# Reading a nanobody's interface with RimM, substitution by substitution

The starting design is a 116-residue nanobody that sits across strands and neighbouring loops of its target, the PRC barrel domain of ribosome maturation factor RimM from Heliobacterium modesticaldum.

Target sequence: PDSYYHFQLEGLSVFTEAGERLGQIEEILETGSNDVYVVRQASPPGEVLIPALKSVVLKVDLAAGTMTVRLPDGL

Starting nanobody: QLQLVESGGGLVQAGGSMRLSCAASGTIINAMVGWHRQAPGKQRELVAKILGGATRYDDSVKGRFTISRDNTKNTVYLQMNSLKVEDTAVYYCAALPWFGIGKSYWGQGTQVTVSS

Residues are numbered sequentially along each chain, not by an antibody scheme. Every structure and every effect on binding here comes from computation, not experiment.

In the binder's CDR2, Lys49 and Arg56 form salt bridges with target Glu27, while Leu51 and Ala54 cover target Leu29. Met32 of CDR1 joins Leu96 and Trp98 of CDR3 around target Leu49, and binder Phe99 reaches a hydrophobic patch that includes target Pro51 and Pro72.

Each mutant is made from and compared with the reference, the best design so far.

## Ile101 to Asn

Would Ile101 to Asn hurt how this binder sticks to the target?

Prediction: Yes, it should hurt. This CDR3 isoleucine rests against target Val48, whereas asparagine finds no steady partner. Losing that hydrophobic contact is the likely cost, and Ile101 stays.

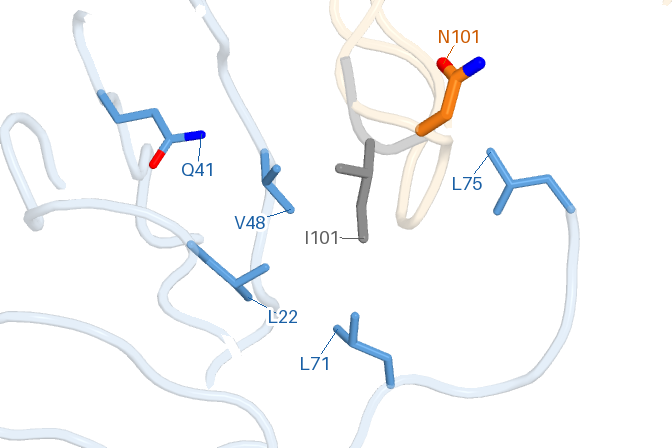
Ile101 to Asn near target Leu22, Val48 and Leu75, with the old side chain gray, the new one orange and target residues blue. In every panel, a dashed line is a polar contact in that particular model; the discussion ignores those that don't recur across predictions.

## Met32 to Gly

How does Met32 to Gly change affinity for the target?

Prediction: It probably lowers it sharply. Glycine removes the side chain that lies against target Leu49 and may also loosen CDR1. The mutant cannot be placed reliably on the target, and Met32 stays.

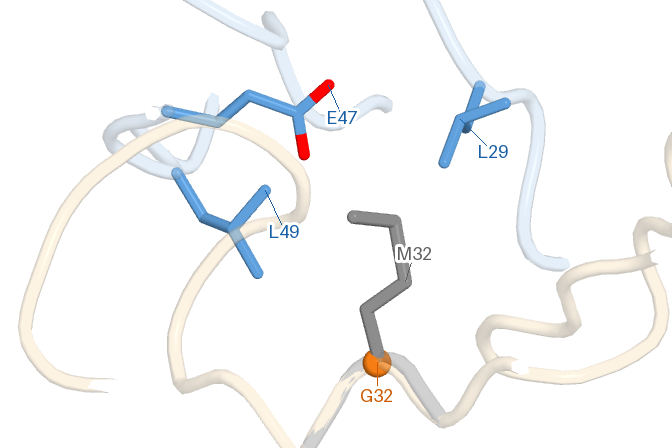
Met32 to Gly, laid onto the reference pose, near target Leu29, Glu47 and Leu49.

## Gly52 to Asn, Gly53 to Gln and Leu96 to Glu

Would Gly52 to Asn, Gly53 to Gln and Leu96 to Glu together be a gain or a loss for binding?

Prediction: A large loss. In the reference, both CDR2 glycines lie by target Thr31, and Leu96 touches target Glu47 and Leu49. Glutamate might be repelled by target Glu47, but the mutant has no trustworthy pose and the blame cannot be divided. None is kept.

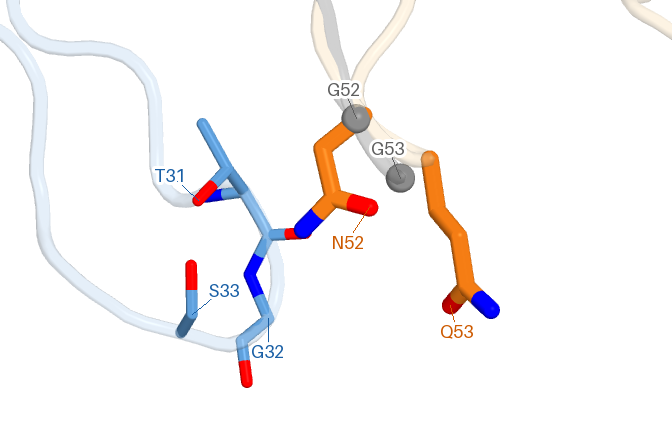
Gly52 to Asn and Gly53 to Gln, laid onto the reference pose, beside target Thr31, Gly32 and Ser33.

## Gly53 to Tyr

After Gly53 to Tyr, does the binder attach better than before?

Prediction: No, about as before. The backbone hydrogen bond to target Thr31 survives, and the ring adds contact with target Thr31 and Gly32 to no clear benefit. The reference is unchanged.

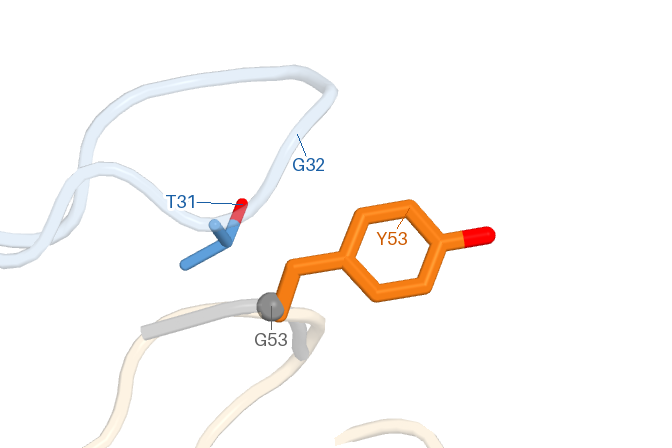
Gly53 to Tyr beside target Thr31 and Gly32.

## Trp98 to Phe

Is there any binding penalty from Trp98 to Phe?

Prediction: None; it is a bonus. Phenylalanine still covers target Val36, Leu49 and Pro51 but gives up target Asn34, and binder Arg56 loses its packing against target Glu27. The smaller, wholly nonpolar ring may fit this patch better, though the contacts alone do not explain the gain. This mutant becomes the reference.

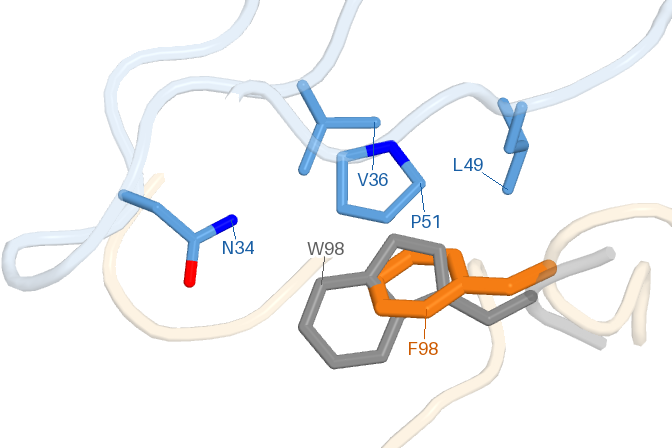
Trp98 to Phe among target Asn34, Val36, Leu49 and Pro51.

## Gly53 to Glu, Ile101 to Arg and Ser104 to Tyr

Does combining Gly53 to Glu, Ile101 to Arg and Ser104 to Tyr sacrifice binding strength?

Prediction: No, strength should improve. Arg101 keeps isoleucine's contact with target Val48 and adds a salt bridge to target Glu20 and a hydrogen bond to the backbone of target Leu75. Arginine can do this because its charge sits at the end of a long, partly nonpolar chain.

Further along CDR3, Tyr104 hydrogen-bonds to target Glu47, where serine had no steady contact. Glu53 keeps the backbone bond and leans on target Thr31 and Gly32. No single substitution can take the credit, and all three enter the reference.

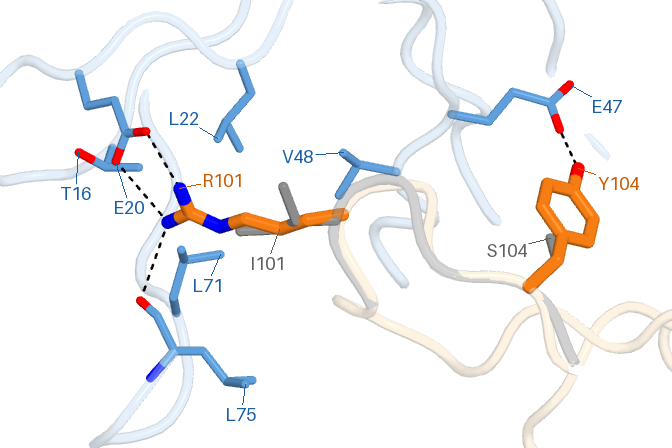
Ile101 to Arg and Ser104 to Tyr with target Glu20, Glu47, Val48 and Leu75.

## Met32 to Arg, Phe99 to Met and Arg101 to Met

Would Met32 to Arg, Phe99 to Met and Arg101 to Met together hurt the binder's hold?

Prediction: Yes, they are expected to hurt badly. Arg32 gains a salt bridge to target Glu47, but Met99 loses target Ile50, Val56 and Leu75, and Met101 trades all of arginine's contacts for target Leu22. CDR2 also loses contacts with target Ile28 and Leu29. Any of these losses could matter, and the reference stands.

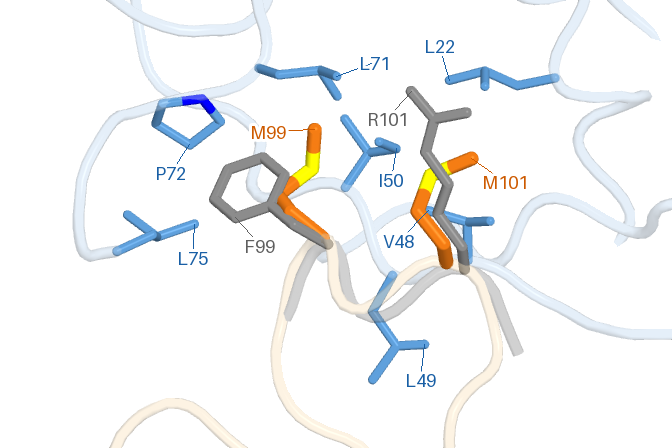
Phe99 to Met and Arg101 to Met near target Leu22, Val48, Ile50 and Leu75.

## Met32 to His

How does Met32 to His change affinity?

Prediction: It probably lowers it greatly. Histidine still touches target Leu49, but binder Ala54 and Arg56 leave target Leu29, and Arg56 loses its hydrogen bond to the backbone of target Ile28. A rigid ring in place of a flexible chain may shift how the binder sits. Met32 stays.

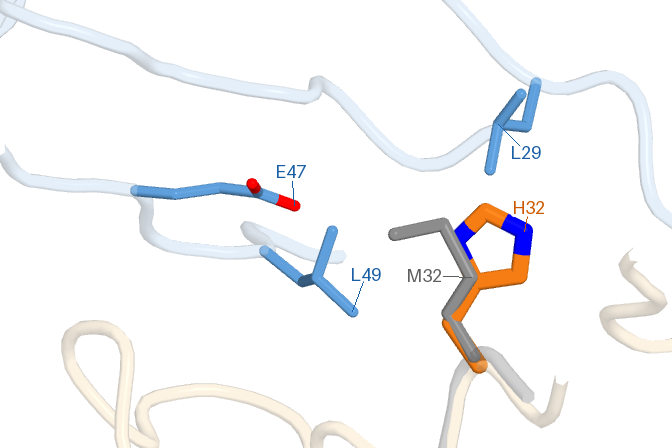
Met32 to His near target Leu29, Glu47 and Leu49.

## Leu96 to Trp

Would Leu96 to Trp be a gain or a loss for binding?

Prediction: A loss. Tryptophan meets target Glu47 and Leu49 as leucine does, but binder Phe98 leaves target Val36, Leu49 and Pro51 for target Leu75. The extra bulk appears to displace its neighbour. Leu96 stays.

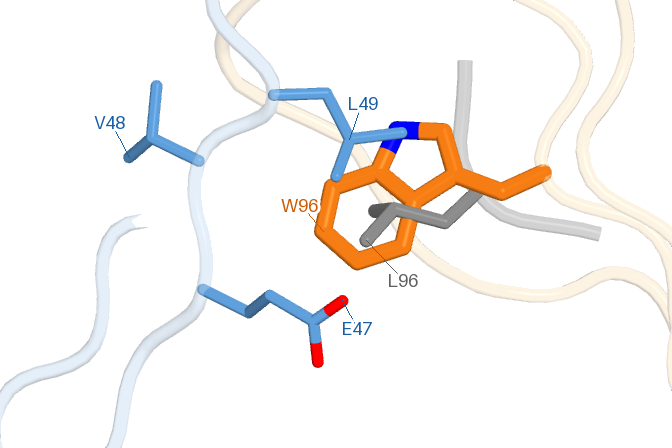
Leu96 to Trp against target Glu47, Val48 and Leu49.

## Glu53 to Leu

After Glu53 to Leu, does the binder attach better?

Prediction: No, about as before. Both residues make the backbone bond to target Thr31 and touch target Thr31 and Gly32, so the charge seems dispensable. The reference keeps Glu53.

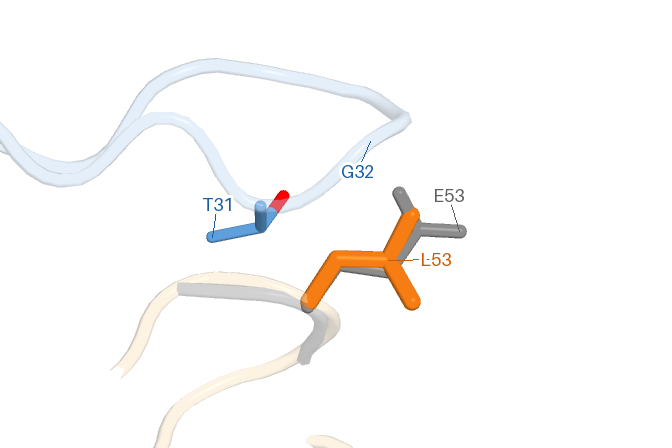
Glu53 to Leu beside target Thr31 and Gly32.

## Glu53 to Ala

Is there any binding penalty from Glu53 to Ala?

Prediction: None, and no bonus either. Alanine keeps the backbone bond but no longer lies against target Thr31 and Gly32, suggesting that this packing is worth little. Glu53 remains.

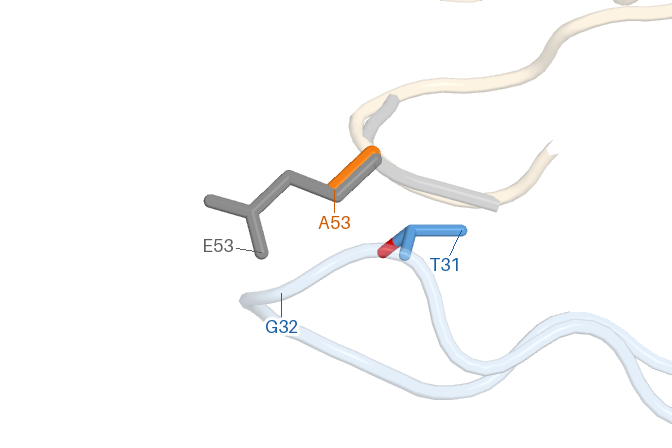
Glu53 to Ala next to target Thr31 and Gly32.

## Phe99 to Ile

Does Phe99 to Ile sacrifice binding strength?

Prediction: Yes, strength is likely sacrificed. Isoleucine loses target Ile50, Val56 and Leu71, along with the backbone hydrogen bond to target Leu49. The backbone bond from binder Gly102 to target Glu47 also goes. A shorter, branched side chain seems unable to fill the patch and hold CDR3 along the strand. Phe99 stays.

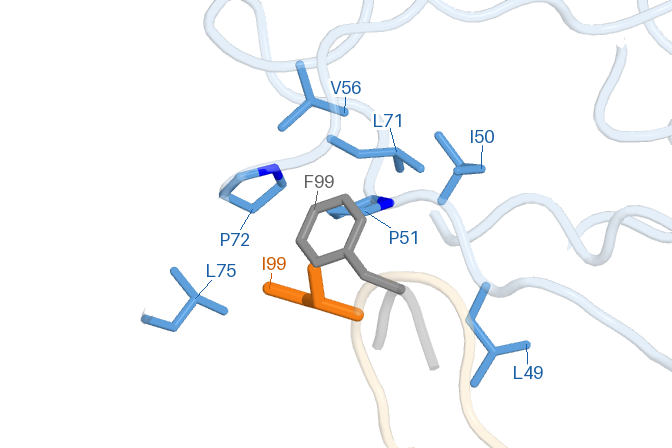
Phe99 to Ile among target Ile50, Pro51, Val56, Leu71 and Pro72.

## Gly100 to Ser

Would Gly100 to Ser hurt how the binder sticks?

Prediction: No, it should actually help. Glycine has no steady target contact, and serine only grazes target Glu47 and Val48, while binder Lys49 comes near the like-charged target Arg40. These contacts do not explain the gain; perhaps serine steadies CDR3. Ser100 joins the reference.

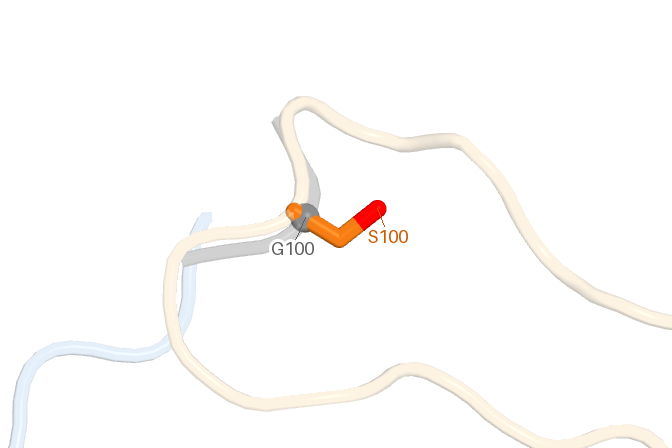
Gly100 to Ser, with no target residue close enough to be drawn.

## Glu53 to Asp

How does Glu53 to Asp change affinity?

Prediction: It probably leaves it unchanged. The shorter acid keeps the backbone bond and contact with target Thr31 and also touches target Gly32, which again seems to count for little. Glu53 is retained.

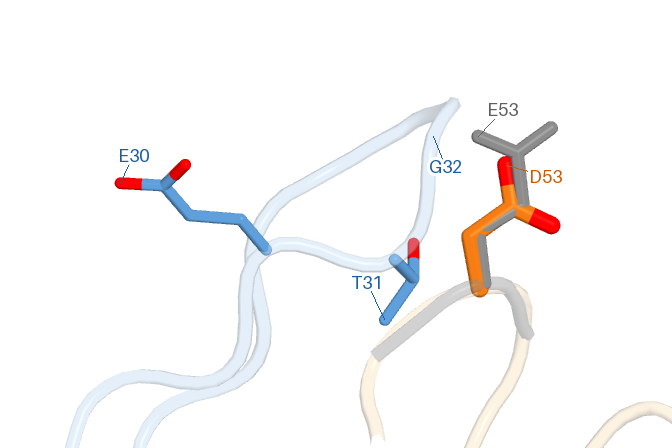
Glu53 to Asp beside target Glu30, Thr31 and Gly32.

## Met32 to Arg

Would Met32 to Arg alone be a gain or a loss for binding?

Prediction: Neither one. Arginine exchanges target Leu49 for target Leu29 and forms a salt bridge with target Glu27. Binder Lys49 loses its own bridge there but escapes target Arg40, and binder Arg56 loses its bond to target Ile28, so gains and losses may cancel.

This hints that the earlier triple mutant containing Arg32 suffers mainly from its CDR3 substitutions, although the reference has since changed. Met32 stays.

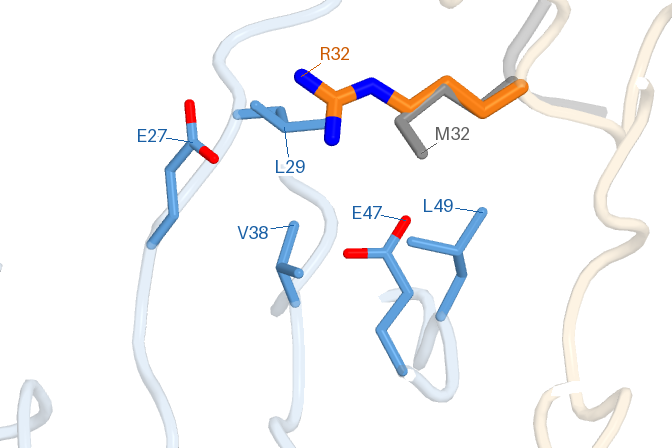
Met32 to Arg near target Glu27, Leu29 and Leu49.

## Glu53 to His

After Glu53 to His, does the binder attach better than before?

Prediction: No, about the same. Histidine reproduces glutamate's backbone bond and contact with target Thr31, as suits a position that seems to work through its main chain. The reference is unchanged.

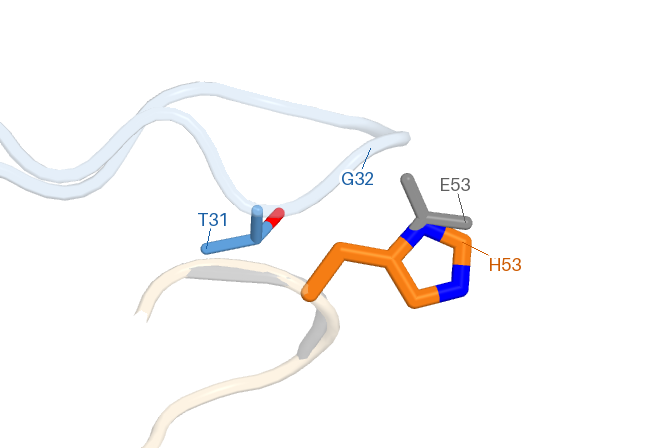
Glu53 to His beside target Thr31 and Gly32.

## Leu96 to Val

Is there any binding penalty from Leu96 to Val?

Prediction: Yes, a penalty. Valine reaches target Leu49 but no longer target Glu47. Binder Arg101 also slips off target Val48, though it gains a hydrogen bond to target Gln41. Valine appears too short where tryptophan appears too large, and Leu96 stays.

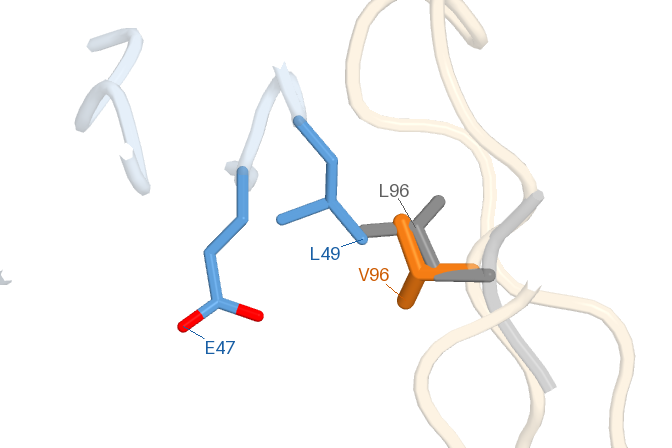
Leu96 to Val near target Glu47 and Leu49.

## The resulting design

The best design carries Gly53 to Glu, Trp98 to Phe, Gly100 to Ser, Ile101 to Arg and Ser104 to Tyr. It is predicted to bind far better than the start, with a confidently modelled interface.

Final nanobody: QLQLVESGGGLVQAGGSMRLSCAASGTIINAMVGWHRQAPGKQRELVAKILGEATRYDDSVKGRFTISRDNTKNTVYLQMNSLKVEDTAVYYCAALPFFSRGKYYWGQGTQVTVSS

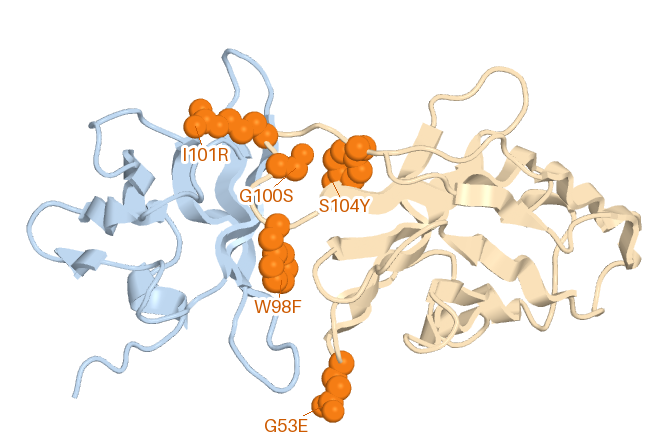
The whole final complex, with the target pale blue, the binder pale orange and side chains that differ from the start as orange spheres.

## What this target wants from a binder

The predictions favor a CDR3 that runs along the target strand from Glu47 to Pro51, held by backbone bonds from binder Phe99 and Gly102. Size matters among its hydrophobic residues: leucine does best at 96, and phenylalanine at both 98 and 99. Serine is preferred to glycine at 100. Arg101 and Tyr104, which reach target Glu20 and Glu47, are favored as part of a combined change.

Binder position 32 seems to need a long, flexible side chain, methionine or arginine. In CDR2, Lys49, Leu51, Ala54 and Arg56 cover target Glu27 and Leu29, though no mutant tests them. Position 53 bonds through its backbone and accepts varied side chains.

The predictions argue against glycine or histidine at binder position 32, tryptophan or valine at 96, isoleucine at 99 and asparagine at 101.